# Minibinder variants against a bacterial carbonic anhydrase

Target, a bacterial carbonic anhydrase: MFDDLMDGNARYAESFDLADMPGQAARGVGIVCCMDSRLDPPAIFDLKVGDAKVLRTPGGRLTPDAHIGLIVGSHVLGIDRIVMLAHTKCAMASGDDTSVIEKVRQTDGTDLSGMRIGSTPDQMAGLRHDVATLRRDPLVAADVCGMVYDVTTGQVERVC

Starting minibinder: MTEKERAFRKRQEELVALARQKKLTEEDLKEFFRLAWELGFYGNPEMLQLLYDLVYEYEKYKDR

All structures here were modeled, and every effect on binding is a prediction, not a measurement.

## 1. W37→H + L48→M + Y56→L

The mutant W37→H + L48→M + Y56→L ranked far better than the start. In binder helix 3, L48 had touched only target P64, whereas methionine also reached H67 and I68, perhaps because its flexible chain fitted that helical surface better. Binder H37, in helix 2, kept the contact with target L139. Binder L56 stayed against target H129 but lost a backbone hydrogen bond, and binder R34 gained contact with target P138. No edit could be credited alone, and all three were carried forward.

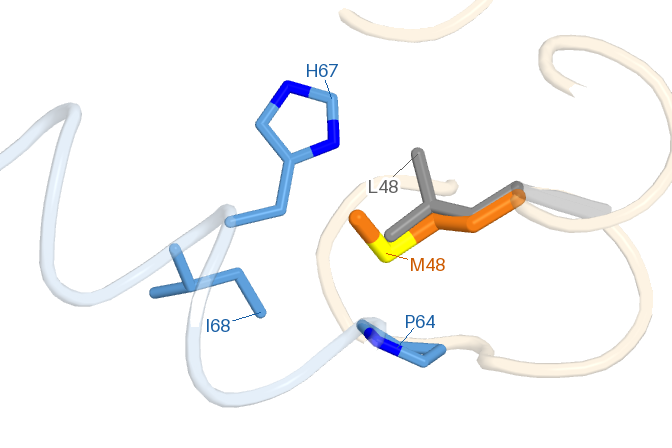
L48→M beside target P64, H67 and I68, with the old side chain gray, the new one orange and target residues blue. The close-ups each come from a single predicted structure, whose polar contacts are dashed; the text counts only contacts that most of the models share.

## 2. Y42→R

Y42→R was predicted to diminish binding sharply relative to the best design so far. This binder loop tyrosine had rested against target I71, D137 and L139 and hydrogen-bonded to D137. With arginine, the binder adopted a different pose, in which R42 hydrogen-bonded to target Q24 and touched V76. The original site probably suited a ring with a polar tip, and Y42 was kept.

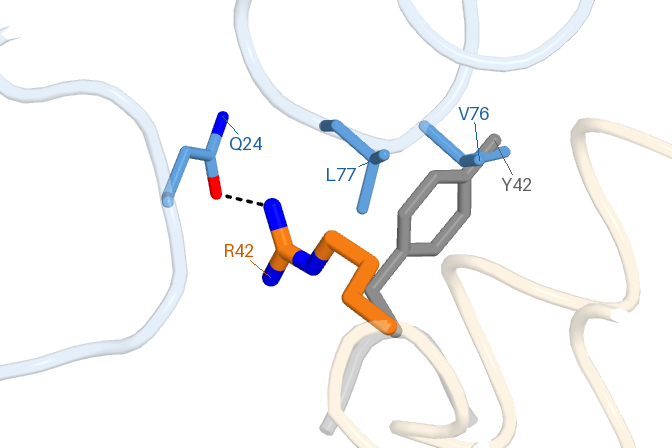
Y42→R near target Q24, V76 and L77, with the old binder laid onto the new pose.

## 3. E26→H + K30→R

Predicted binding was greatly reduced by E26→H + K30→R, and neither edit was kept. In binder helix 2, E26 had formed a salt bridge with target R136, and K30 had touched target P138. The mutant could not be placed reliably on the target. Losing the negative charge was a plausible cause, though the edits were not separated.

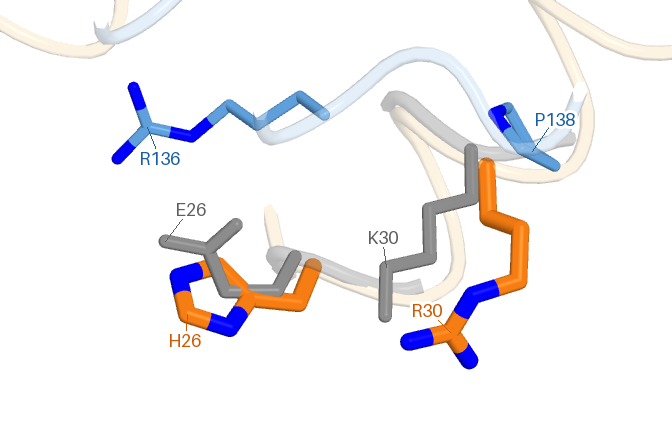
E26→H + K30→R near target R136 and P138, overlaid on the earlier pose.

## 4. F33→S + Y58→E + E59→D

F33→S + Y58→E + E59→D ranked far worse and was set aside. Binder F33, in helix 2, had lain across target T133, D137 and P138. From binder helix 3, Y58 had leaned on target R136 while E59 paired with its charge. No dependable complex emerged, possibly because two aromatic surfaces were removed as the acidic side chain was shortened.

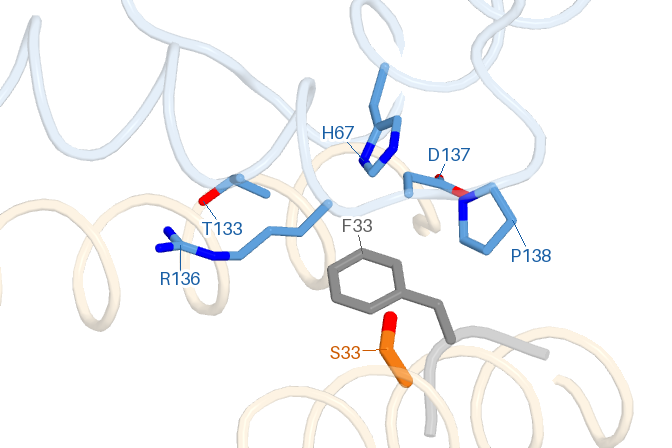
F33→S on the earlier pose, with target H67, T133, R136, D137 and P138.

## 5. F33→I + K62→L

F33→I + K62→L was expected to reduce affinity substantially and was dropped. Binder K62, in helix 3, had placed a positive charge near target R136, so leucine could have eased a repulsion. The mutant's placement was uncertain, however. Any such relief may have been outweighed by replacing the flat F33 ring with a branched side chain against target T133, D137 and P138.

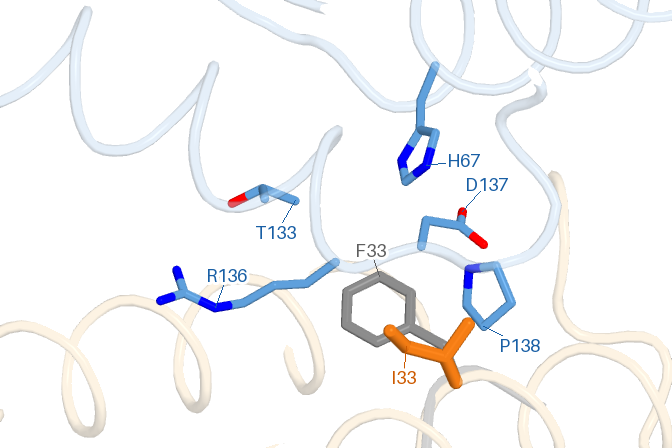
F33→I on the earlier pose, facing target H67, T133, R136, D137 and P138.

## 6. Q49→Y

With Q49→Y, predicted binding was essentially unchanged. The glutamine in binder helix 3 had touched and hydrogen-bonded to target R116. Tyrosine gave up that bond but lay against both R116 and target P64, while binder Y52 gained contact with target L62. The extra packing may have simply offset the lost bond, and the best design so far stayed as it was.

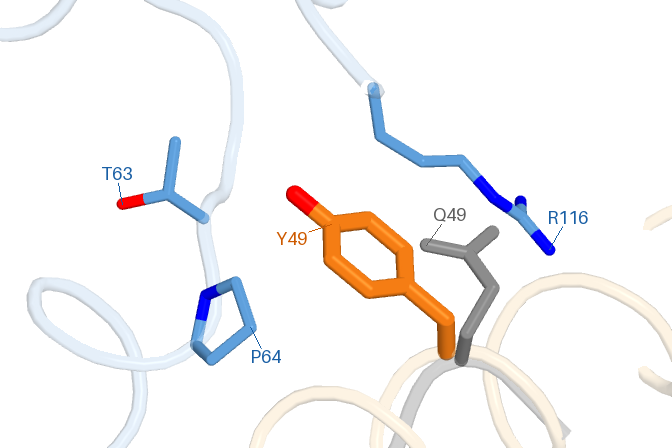
Q49→Y beside target T63, P64 and R116.

## 7. D28→Q + Q49→Y

D28→Q + Q49→Y was predicted to boost binding, and both edits were carried forward. Binder Y49 again met target P64 and R116, and binder Y52 again reached target L62. Since Q49→Y alone had been neutral, the difference pointed to D28→Q, at least alongside Y49. Neither residue at this helix 2 position had a lasting target contact, so the contacts did not explain the gain.

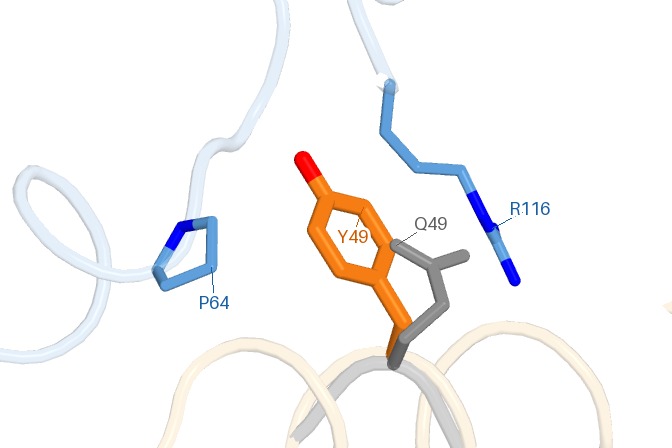
Q49→Y with target P64 and R116.

## 8. E26→Y

E26→Y ranked far worse than the best design so far. The edit removed the salt bridge to target R136, and modeling gave no trustworthy arrangement of the pair. As a lone edit, it suggested that a neutral aromatic ring could not stand in for the carboxylate. E26 was retained.

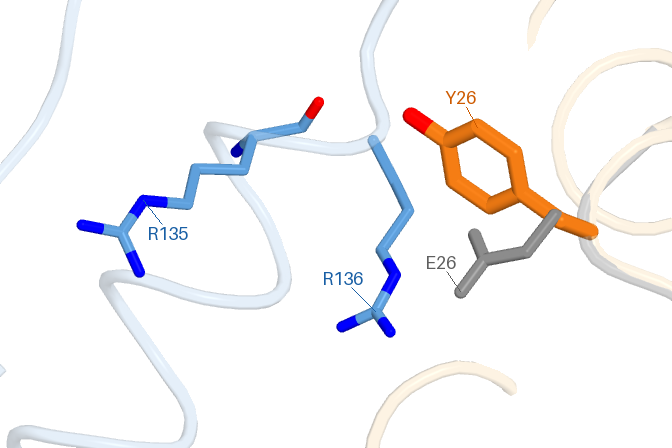
E26→Y near target R135 and R136, overlaid on the earlier pose.

## 9. P45→W + D53→Y

Predicted binding fell steeply with P45→W + D53→Y, which was discarded. In binder helix 3, P45 had sat against target P64, and D53 had formed a salt bridge with target R116. The mutant had no convincing placement. Crowding by the bulky tryptophan, loss of the charge pair, or both could have been responsible.

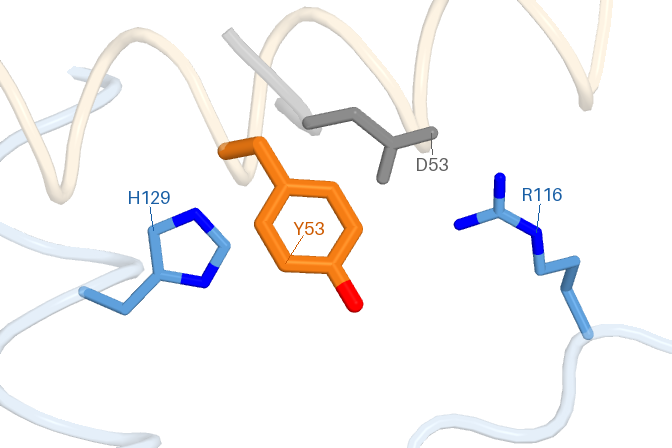
D53→Y on the earlier pose, with target R116 and H129.

## 10. D53→A + L56→H

D53→A + L56→H was expected to reduce affinity greatly and was not adopted. Alanine could not keep the salt bridge to target R116, and histidine put a more polar group where leucine had met target H129. The binding geometry was left unresolved. Like the preceding mutant, this one hinted that binder D53 mattered, without isolating it.

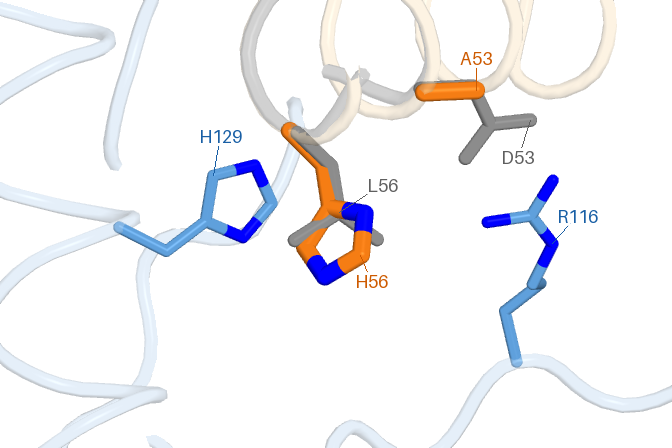
D53→A + L56→H beside target R116 and H129, shown on the earlier pose.

## 11. K30→R + H37→Y + L56→K

The combination K30→R + H37→Y + L56→K ranked far worse and was dropped. Binder K30 had only grazed target R136 and P138, while binder H37 and L56 had rested on target L139 and H129, respectively. No reliable complex was obtained. Added positive charge at position 56 may have suited this arginine-bearing surface poorly, but the other edits could also have contributed.

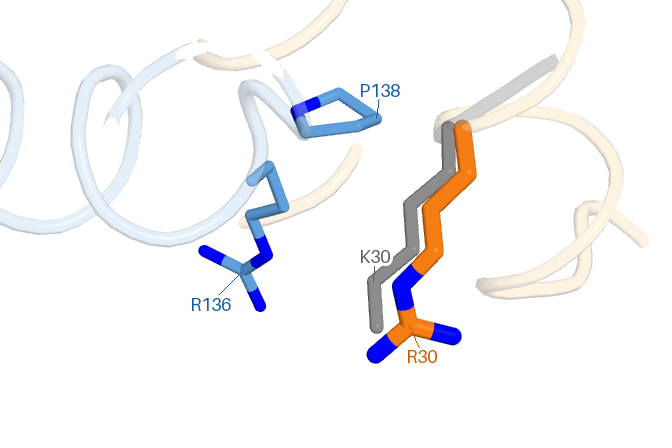
K30→R on the earlier pose, near target R136 and P138.

## 12. E26→R

E26→R was predicted to diminish binding severely, so glutamate stayed. The edit turned the salt-bridge partner of target R136 into a like charge, and the binder could not be positioned with confidence. Histidine, tyrosine and arginine at binder position 26 had now all accompanied large losses, consistent with a need for the acid.

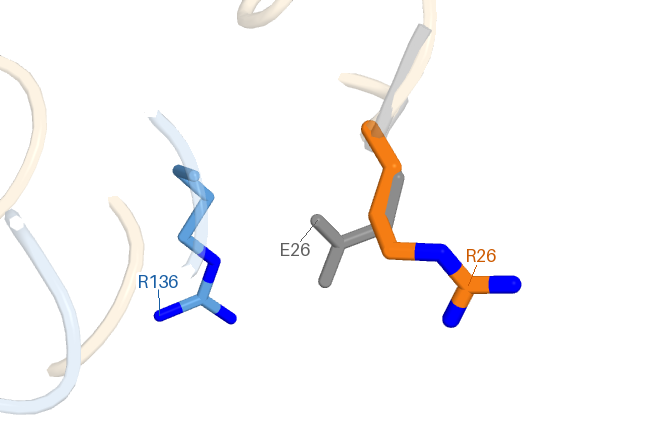
E26→R facing target R136, overlaid on the earlier pose.

## 13. L29→F + F33→L + M48→E

With L29→F + F33→L + M48→E, predicted binding was much reduced, and nothing was kept. Binder L29, in helix 2, had touched target R136. Binder F33 had covered target T133, D137 and P138, and binder M48 had met target P64, H67 and I68. Without a credible pose the cause remained open, though reshaped helix 2 packing and a charge on a largely nonpolar patch were both candidates.

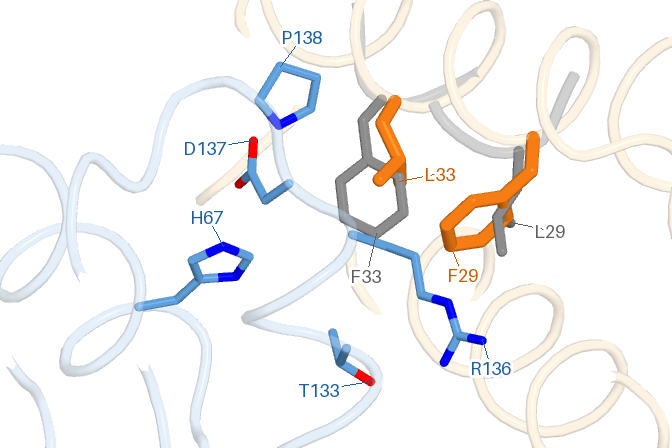
L29→F + F33→L on the earlier pose, with target H67, T133, R136, D137 and P138.

## 14. L29→V

L29→V ranked better and became the best design so far. Valine kept leucine's contact with target R136, while binder Y58 ceased to touch that arginine. The smaller side chain may have let R136 settle more comfortably, but the contacts offered no clear explanation.

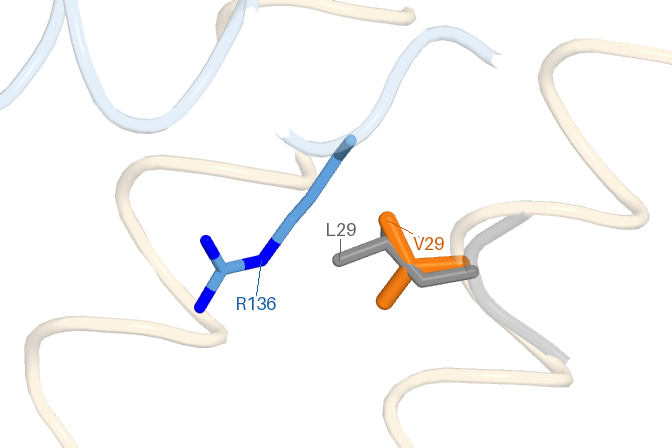
L29→V beside target R136.

## 15. L56→A

L56→A was expected to reduce affinity, and leucine was retained. Packing against target H129 gave way to a backbone hydrogen bond with the same residue. Binder Y58 regained contact with target R136, while binder K30 lost target P138. The new bond apparently did not make up for the missing nonpolar surface.

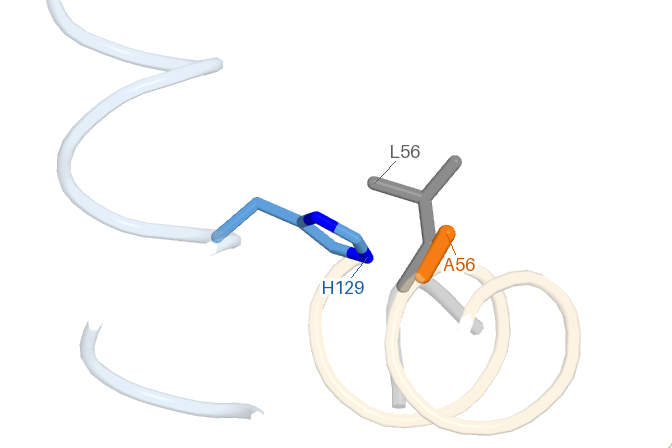
L56→A beside target H129.

## 16. F33→W + E59→D

F33→W + E59→D ranked far worse and was set aside. Tryptophan kept target T133 and D137 and reached H67, but lost R136 and P138. Aspartate preserved the salt bridge to target R136 but no longer touched A132. Binder V29 also parted from target R136, as did binder K30 and R34 from target P138. The larger ring may have pushed helix 2 away from the target, although the shorter acid could have shared the blame.

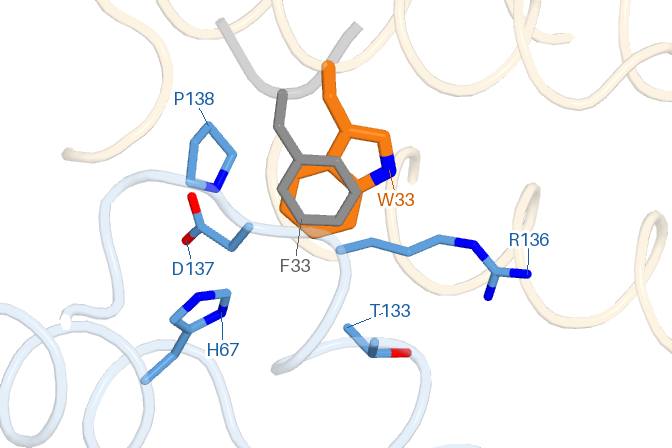
F33→W among target H67, T133, R136, D137 and P138.

## 17. F33→Y + M48→S + E59→L

Predicted binding was greatly reduced by F33→Y + M48→S + E59→L, and the mutant was not kept. Tyrosine added a hydroxyl where phenylalanine had fitted against target T133, R136, D137 and P138. Serine lacked methionine's reach toward target P64, H67 and I68, and leucine could not form glutamate's salt bridge with target R136. No reliable placement emerged, and any of these changes might have contributed.

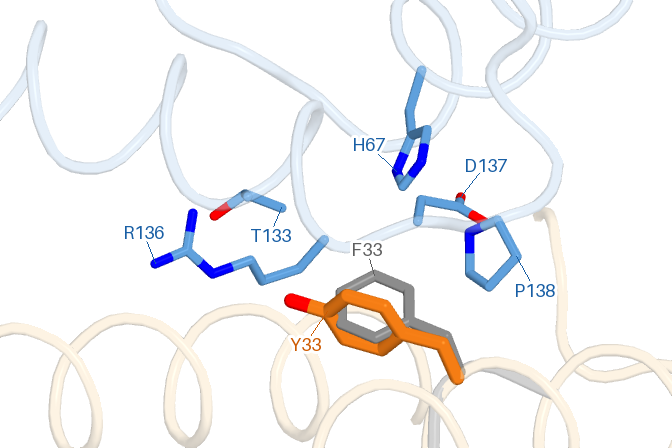
F33→Y on the earlier pose, beside target H67, T133, R136, D137 and P138.

## The final design and what the predictions favored

Mutant 14 was the overall best, carrying D28→Q + L29→V + W37→H + L48→M + Q49→Y + Y56→L. It ranked far better than the start, and its interface was predicted with confidence.

Final sequence: MTEKERAFRKRQEELVALARQKKLTEEQVKEFFRLAHELGFYGNPEMMYLLYDLVLEYEKYKDR

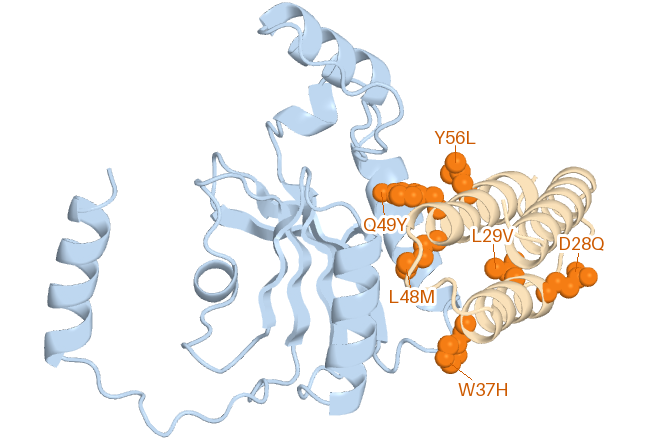
The whole final complex, with the target pale blue, the binder pale orange and side chains that differ from the start as orange spheres.

The predictions favored acids opposite the target's arginines: binder E26 and E59 at target R136, and binder D53 at target R116. The evidence was firmest for E26, since the others were changed only in combination.

They also favored well-fitted aromatic rings at the target's D137–L139 loop, with binder F33 providing packing and Y42 both packing and a hydrogen bond. Every mutant that replaced F33 ranked far worse, though each carried other edits. Binder Y52, never varied, lay against target L62, P64, H67 and T133 and hydrogen-bonded to H67.

Around these, the preferred design used nonpolar side chains of modest size: binder V29 at target R136, P45 and M48 at the target's P64–I68 patch, and V55 and L56 at target H129. Binder H37 covered target L139. The predictions argued against removing the interface acids, resizing F33, putting arginine at binder position 26 or 42, or trimming L56 to alanine, and more tentatively against polar replacements for M48.